# A Minibinder for a Coenzyme F420 Hydrogenase/Dehydrogenase Beta Subunit Domain Protein, Change by Change

The target is the coenzyme F420 hydrogenase/dehydrogenase beta subunit C-terminal domain-containing protein from Aquihabitans daechungensis; the sequence shown may be one domain of it.

Target sequence: MSCQTSIAPVMWNRKVGKAGKPIKLNIGLLCSKSFDDSIFEELFWAKYRLPKEEMTKMNIKGVFQIWMKNGDYHEINLKECHAWTREGCNLCPDFAAEHADISTGGIGKYNDWTLTVVRTELGRQIIMRMLEEGVIEGRPGDSDPDAIELMHKLAAKSRTRWPDWANSSAKVGLPQYQG

Starting binder, a minibinder: RDEFFLIRIVDDDDVAFDGGSTVEVLVIASRRDDDDGRPRSFFLVVALVDVDDDGDVRVEYPYPRAPINSDDRARARRTARRMVRIIREVLDAQ

Predicted starting complex, target first:
Amino acid sequence: MSCQTSIAPVMWNRKVGKAGKPIKLNIGLLCSKSFDDSIFEELFWAKYRLPKEEMTKMNIKGVFQIWMKNGDYHEINLKECHAWTREGCNLCPDFAAEHADISTGGIGKYNDWTLTVVRTELGRQIIMRMLEEGVIEGRPGDSDPDAIELMHKLAAKSRTRWPDWANSSAKVGLPQYQG
Amino acid sequence: RDEFFLIRIVDDDDVAFDGGSTVEVLVIASRRDDDDGRPRSFFLVVALVDVDDDGDVRVEYPYPRAPINSDDRARARRTARRMVRIIREVLDAQ
Repeated sequence: MSCQTSIAPVMWNRKVGKAGKPIKLNIGLLCSKSFDDSIFEELFWAKYRLPKEEMTKMNIKGVFQIWMKNGDYHEINLKECHAWTREGCNLCPDFAAEHADISTGGIGKYNDWTLTVVRTELGRQIIMRMLEEGVIEGRPGDSDPDAIELMHKLAAKSRTRWPDWANSSAKVGLPQYQG
Repeated sequence: RDEFFLIRIVDDDDVAFDGGSTVEVLVIASRRDDDDGRPRSFFLVVALVDVDDDGDVRVEYPYPRAPINSDDRARARRTARRMVRIIREVLDAQ
């Protein structure tokens, strides 16, 4: 999610410069898009009569999934939700959070496990410490190889949103996305 | 160079993290006014987390998400506090 792992960190580091307090660790989300908060009033309440304060859980997995306090479950077609897509997501090349130290997201066949990519030595040290202290459980990623392949496919697809000039050092010092 | 894992957060009880679509990622910011040049926090991009000196944790997610009930919030705070402590120790050792 480049809005929070790539673009926002780059703009922050420019603002603070060398004298500032740079970002030392970046943990990113595998994310294709997010929606404006107005979706709760303008779609979920206005059309489906689902009040935000009664929702206990939401998930996006082929459809928009909503669980209610009373145990009810609802699915909303993602095509209906797309009108509330945040504008920046249309330019986001960064499904896989490629410039993070650790990238993680709910991809794969196991509902209570997330696919996590450890990208840097710092990221590895943090993951290993969390495993050692029992804060997280881990399995090898190749126990779900289809999830790994899907992540690569979605990452490649998201890179096509990034204009070629954004990779040029002559434009703006934005992160590189190469395929 | 990329290493792939399946992970889940461990706590005393099953929590919304096990049923969610993603592992919640912490965005941690602390007040600069009590920082003597040694960083006490860092910016995690996926969720906004504010941890005060007493270890109280405020977590904000980009969206959309349902509110976490009070018991789930207390468990999320304990887990976030442990993660933040581990992260600080690793960064300090750099």

Everything said here about structure and binding comes from a structure prediction model, not from measurement, and real binding may differ.

1. For binding to the target, is the Pro67→Trp variant an upgrade or a downgrade? Prediction: neither; a sideways move, so the starting design remains the running best. Binder Pro67 sits in a loop, lightly touching target Lys52, Met55 and Thr56. Trp67 swaps those for equally light touches on target Lys33 and Ser34, and the binder settles in a slightly different pose. Nearby, binder Pro64 lets go of target Phe40, and binder Ala66 lets go of target Met55. A large aromatic ring probably gains little here because it finds no firm contact of its own.

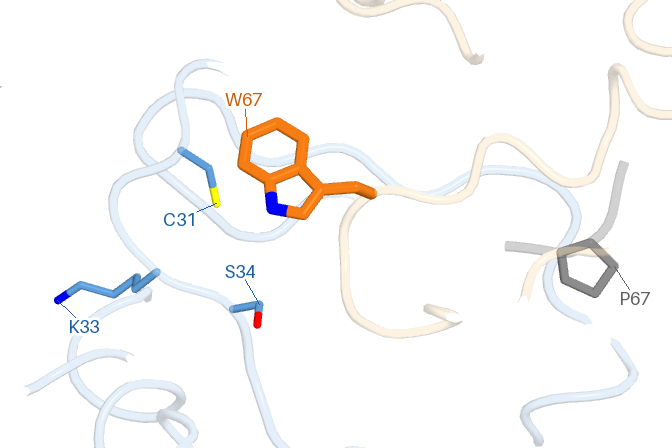
Pro67→Trp on the binder, with the old side chain in gray, the new one in orange and target residues Cys31, Lys33 and Ser34 in blue. These views use one predicted model apiece and draw its polar contacts as dashes; only those that persist from model to model count as bonds in the text.

2. Does Phe17→Gln reduce the binder's affinity for the target? Prediction: no, it leaves it as is, and the running best does not change. Binder residue 17 lies in a loop and has no steady contact with the target, either as Phe or as Gln. The pose shifts a little, bringing binder Ile7 against target Ile136 and binder Val90 against target Gln125, yet predicted binding does not move. The likely reason is simple: a side chain that does not reach the target has little direct say in binding, whether it is greasy or polar.

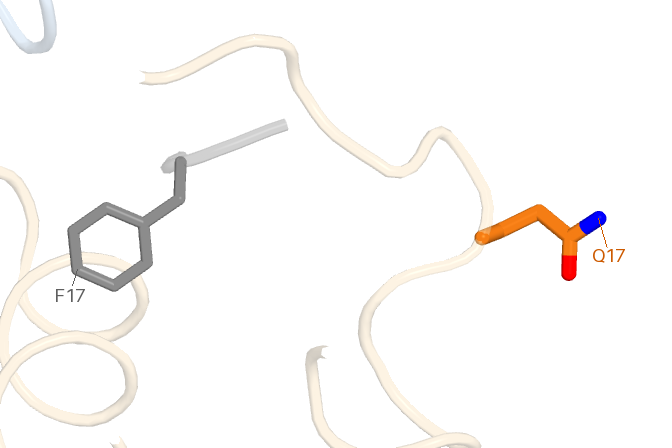
Phe17→Gln on the binder, where no target residue is close enough to be drawn.

3. Does the Phe5→Val variant enhance binding of the binder to the target? Prediction: no, binding is unaltered, and the starting design is still the one to beat. Residue 5 lies on the binder's first strand, whose backbone pairs with the target's. Phe5 rests on target Val118 and Met128; the smaller Val5 gives up both and touches target Thr116 instead. The backbone hydrogen bond to Thr116 survives. That retained pairing may be why the loss of an aromatic ring costs so little here.

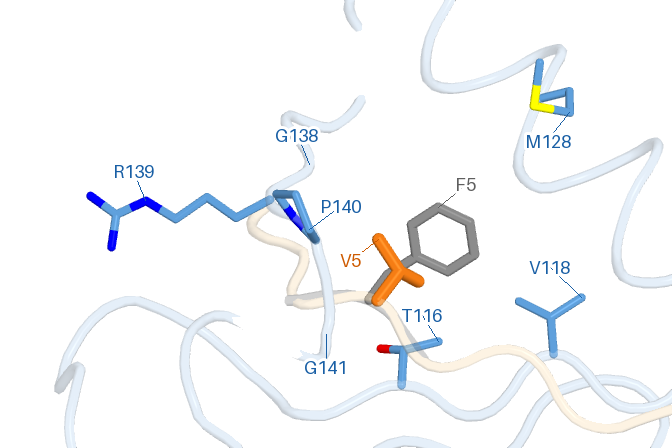
Phe5→Val on the binder's first strand, with target residues Thr116, Val118, Met128, Gly138, Arg139, Pro140 and Gly141.

4. Is the Leu6→Phe variant predicted to strengthen or weaken binding to the target? Prediction: neither; binding stays about the same, and the running best stands. Binder Leu6 faces target Tyr110, Trp113, Leu115 and Arg139. Phe6 keeps the first three, adds Thr114, Gly141 and Asp144, and loses its side-chain contact with Arg139, though the backbone hydrogen bond to Arg139 holds. Next door, binder Ile7 loses one of its two hydrogen bonds to target Thr114. Perhaps the extra reach of the larger ring is offset by such losses; the contacts alone do not settle it.

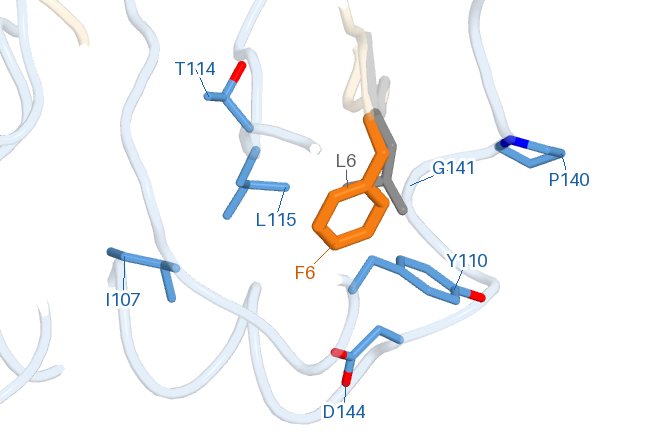
Leu6→Phe on the binder, with target residues Ile107, Tyr110, Thr114, Leu115, Pro140, Gly141 and Asp144.

5. Weaker or stronger: the binder with Asp18→Leu? Prediction: neither, so nothing is carried forward. Asp18 is a loop residue just ahead of the binder's first helix, and it has no steady partner on the target. Leu18 manages only a glancing touch on target Ile27, with a small shift in pose. Greasy side chains help when they are buried against other greasy surface, and this one apparently is not.

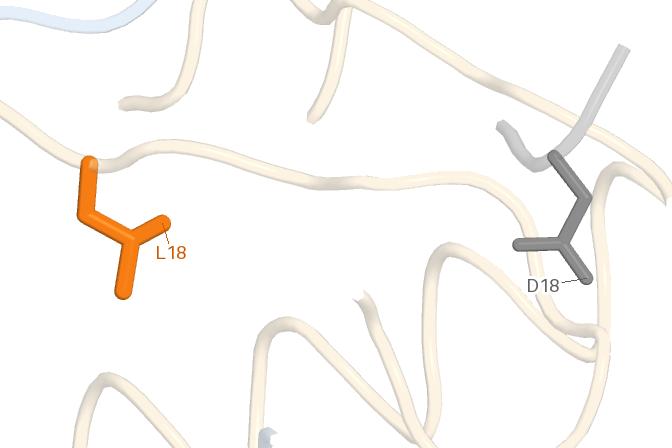
Asp18→Leu on the binder, where no target residue is close enough to be drawn.

6. Is Ile9→Leu harmful or helpful? Prediction: neither, apparently, and the running best is unchanged. Ile9 is on the binder's first strand, and its contact with target Val135 and Ile136 is slight. Leu9 meets the same two residues just as slightly. Elsewhere binder Tyr63 gains target Cys3, while binder Ala66 loses target Met55. The two side chains are the same size and equally greasy, which probably explains why the exchange goes unnoticed.

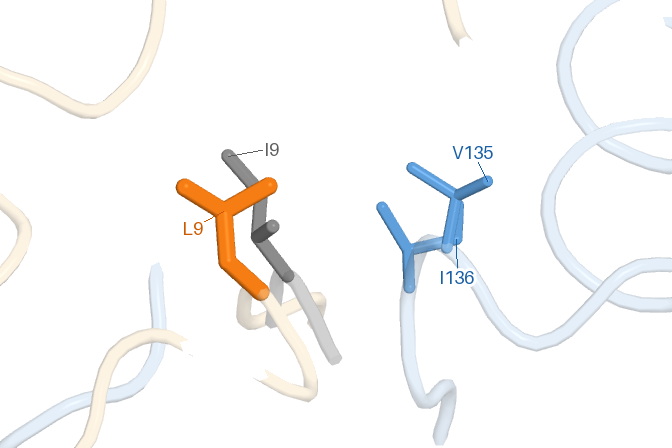
Ile9→Leu on the binder, with target residues Val135 and Ile136.

7. For binding to the target, is the Val25→Ile variant an upgrade or a downgrade? Prediction: neither; another sideways move, and the starting design stays in place. Binder Val25, on the first helix, leans on target Ile27. Ile25 is only one carbon larger, yet in the shifted pose it leaves Ile27 and just grazes target Thr104. Binder Pro64 and Ala66 also lose their contacts with target Phe40 and Met55. Since predicted binding holds despite all this, the Val25 contact is probably a minor one.

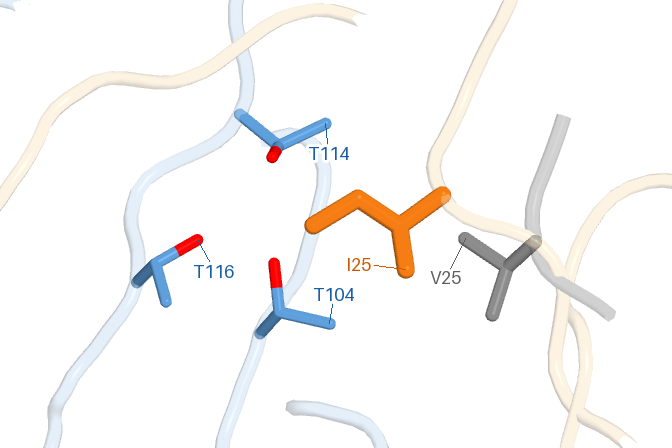
Val25→Ile on the binder's first helix, with target residues Thr104, Thr114 and Thr116.

8. Does Pro62→Arg reduce the binder's affinity for the target? Prediction: no, it leaves it as is, and the running best is kept. Loop residue Pro62 sits against target Met1 and Gln4. Arg62 keeps only a light touch on Gln4, and its positive charge finds no acidic partner. Farther off, binder Arg82 loses its side-chain hydrogen bond to the backbone of target Glu133, and binder Val46 loses target Leu29. These losses might be expected to hurt; why they do not is unclear from the contacts.

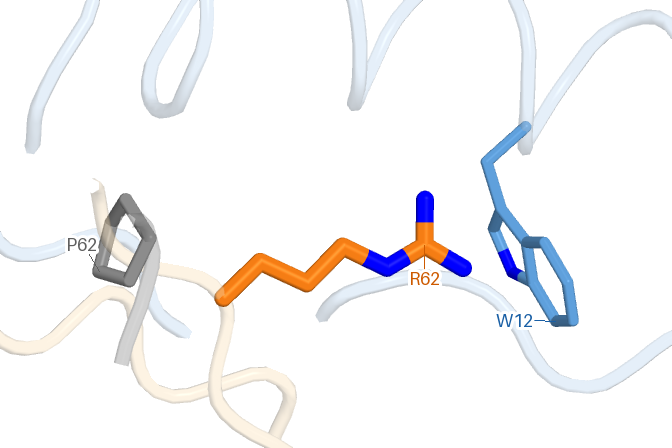
Pro62→Arg on the binder, with target residue Trp12.

9. Does the Asp2→Ile variant enhance binding of the binder to the target? Prediction: no, binding is unaltered, and the starting design still leads. Near the binder's start, Asp2 forms a salt bridge with target Arg119 and lies against target Val117. Ile2 cannot make the salt bridge and only brushes Val117, Val118 and Arg119. Meanwhile binder Phe43 gains target Gly106. A salt bridge near a chain end is often exposed to water, so this one may contribute little.

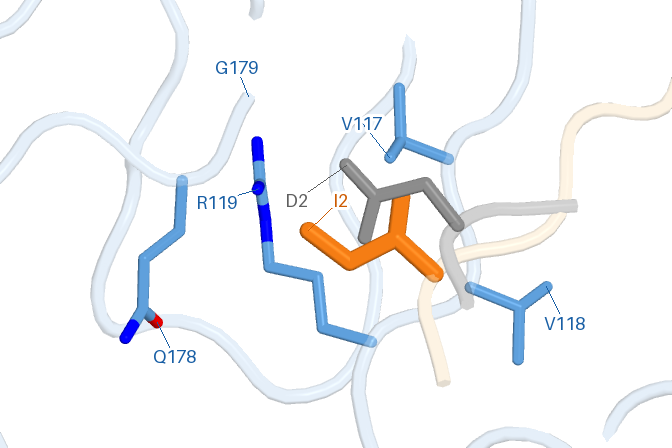
Asp2→Ile on the binder, with target residues Val117, Val118, Arg119, Gln178 and Gly179.

10. Is the Gly19→Ala variant predicted to strengthen or weaken binding to the target? Prediction: neither; binding stays about the same, and Gly19 is retained. Gly19 opens the binder's first helix and has no steady target contact. Ala19 adds one methyl group, which does no more than skim target Asp112 as the pose shifts. A methyl group cannot hydrogen-bond, so it probably has little to offer this polar neighbor.

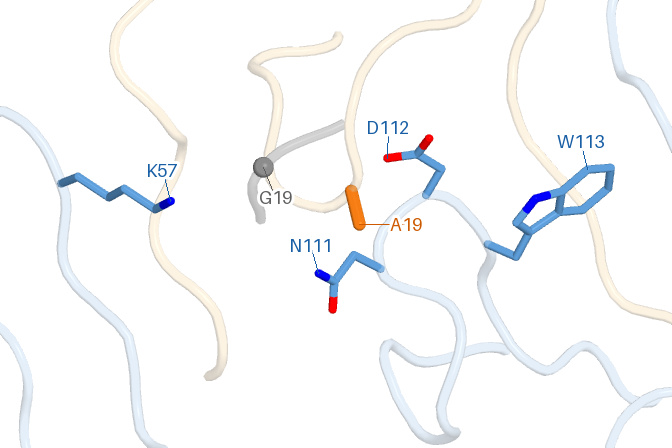
Gly19→Ala on the binder, with target residues Lys57, Asn111, Asp112 and Trp113.

11. Weaker or stronger: the binder with Gly20→Ala? Prediction: stronger, and this variant becomes the running best. Gly20, one position along the same helix, has no steady target contact. Ala20 places its methyl group against target Trp67. Binder Ile7 also gains target Ile136 and binder Ala66 loses target Met55, but both shifts appear in variants that change nothing, so they explain little. The likelier source of the gain is the small greasy contact with the broad Trp67 ring.

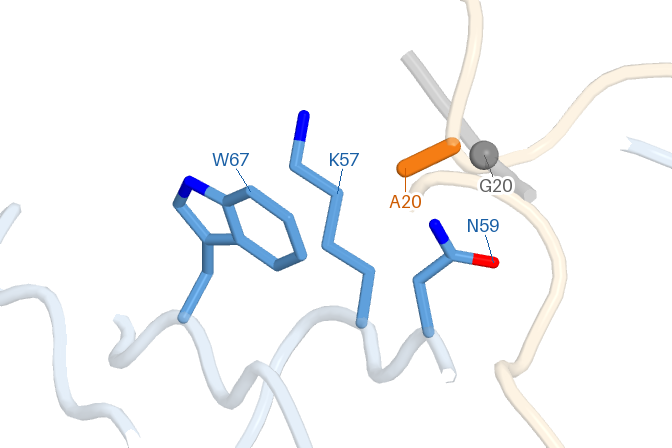
Gly20→Ala on the binder's first helix, with target residues Lys57, Asn59 and Trp67.

12. Is Leu91→Glu harmful or helpful? Prediction: harmful, apparently, so the running best keeps Leu91 along with Ala20. Leu91, on the binder's second helix, lies against target Lys24 and Leu122. Glu91 gains a salt bridge with Lys24 but loses Leu122. Around it the pose shifts: binder Ile87 leaves target Met130 and binder Met83 leaves target Val135, although binder residues 26 to 28 pick up new contacts with target Ile23, Lys24 and Ile27. The new charge pair seemingly does not repay the greasy contact given up.

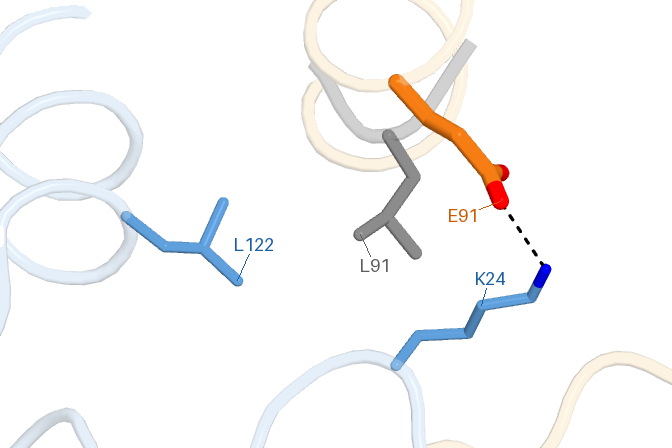
Leu91→Glu on the binder's second helix, with target residues Lys24 and Leu122.

13. For binding to the target, is the Ile86→Leu variant an upgrade or a downgrade? Prediction: a downgrade, and Ile86 stays in the running best. The surprise is that Leu86 touches the same target residues as Ile86 did: Arg129, Met130 and Glu133. The visible differences are elsewhere. Binder Arg85 loses a salt bridge with target Glu133, and binder Leu6 loses target Arg139. The different branching of the side chain may disturb the fit, but the contacts at position 86 do not show how.

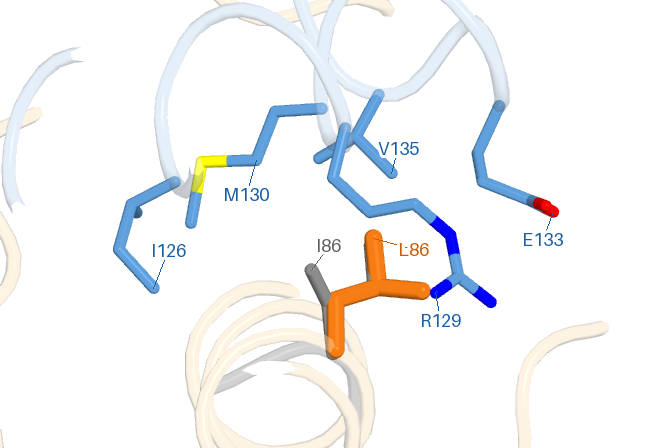
Ile86→Leu on the binder's second helix, with target residues Ile126, Arg129, Met130, Glu133 and Val135.

14. Does Val10→Trp reduce the binder's affinity for the target? Prediction: yes, it reduces it, and the running best is untouched. Binder Val10, just past the first strand, nestles against target Val135, Ile136 and Glu137, with a backbone hydrogen bond to Val135. Trp10 keeps that bond and the Glu137 contact, but its side chain no longer meets Val135 or Ile136. The bulky ring is probably too large for a spot that suits a compact side chain.

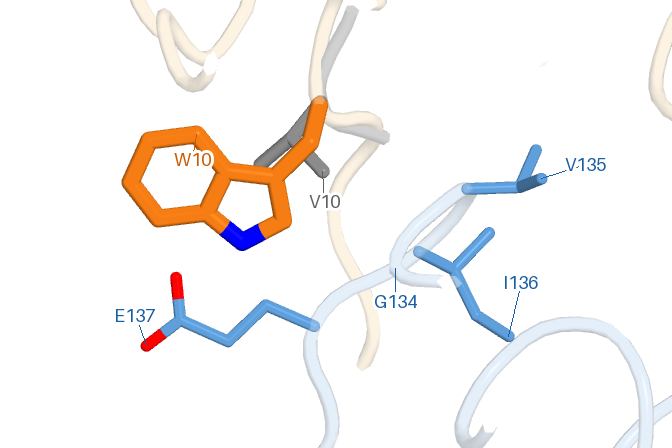
Val10→Trp on the binder, with target residues Gly134, Val135, Ile136 and Glu137.

15. Does the Gly19→Asn variant, built on the Ala20 binder, enhance binding of the binder to the target? Prediction: yes, it enhances binding, and it becomes the new running best. Gly19 here only grazes target Asn111 and Asp112. Asn19 forms side-chain hydrogen bonds to target Lys61 and to the backbone of target Asn111 and Trp113, and its own backbone pairs with that of Asn111. Binder Phe42 and Phe43 also gain contacts with target Lys24 and Leu25. A polar side chain able to hydrogen-bond probably suits this patch, where the methyl group of Ala19 brought no gain.

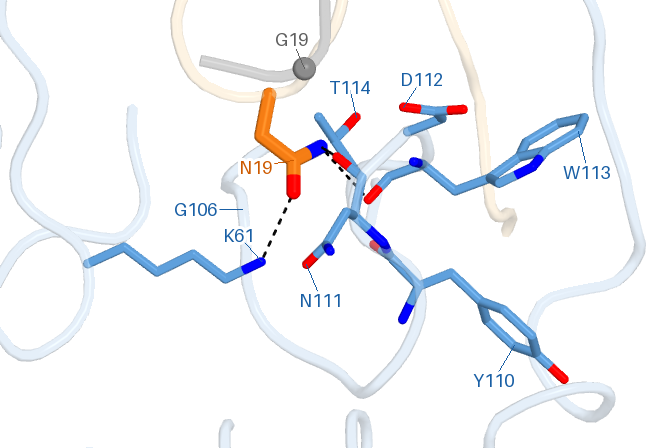
Gly19→Asn on the binder, with target residues Lys61, Gly106, Tyr110, Asn111, Asp112, Trp113 and Thr114.

The overall best is this last variant, carrying Gly19→Asn/Gly20→Ala. It is predicted to bind far more strongly than the starting design.

Final binder: RDEFFLIRIVDDDDVAFDNASTVEVLVIASRRDDDDGRPRSFFLVVALVDVDDDGDVRVEYPYPRAPINSDDRARARRTARRMVRIIREVLDAQ

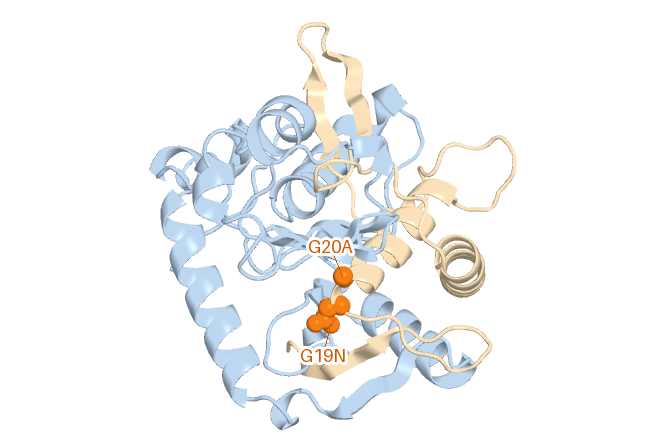
The whole final complex, with the target in pale blue, the binder in pale orange and the changed side chains at positions 19 and 20 as orange spheres.

What, then, does this target want from a binder? The predictions favor a first strand, binder residues 3 to 8, that pairs backbone to backbone with the target. Its side chains allow some freedom: Phe5→Val and Leu6→Phe are both tolerated. Just beyond it, position 10 favors compact, greasy Val over Trp.

The start of the first helix is where the gains arise. Position 19 favors a polar side chain that can hydrogen-bond, as Asn does beside target Lys61, Asn111 and Trp113; Ala there brings nothing, though it was tried before Ala20 was in place. Position 20 favors a small greasy side chain against target Trp67, and only Ala has been tried.

The second helix favors greasy residues facing the target. Leu91 should stay greasy beside target Leu122, even with Lys24 near enough to pair with an acid. Ile86 is better left alone, since even Leu is predicted to weaken binding, for reasons the contacts leave open.

The predictions also advise against expecting much from bulk, grease or charge at loop positions with weak contacts: Pro67→Trp, Asp18→Leu and Pro62→Arg all leave binding where it was. A side chain is most likely to help where it finds a partner that matches its chemistry, without giving up a good contact already made.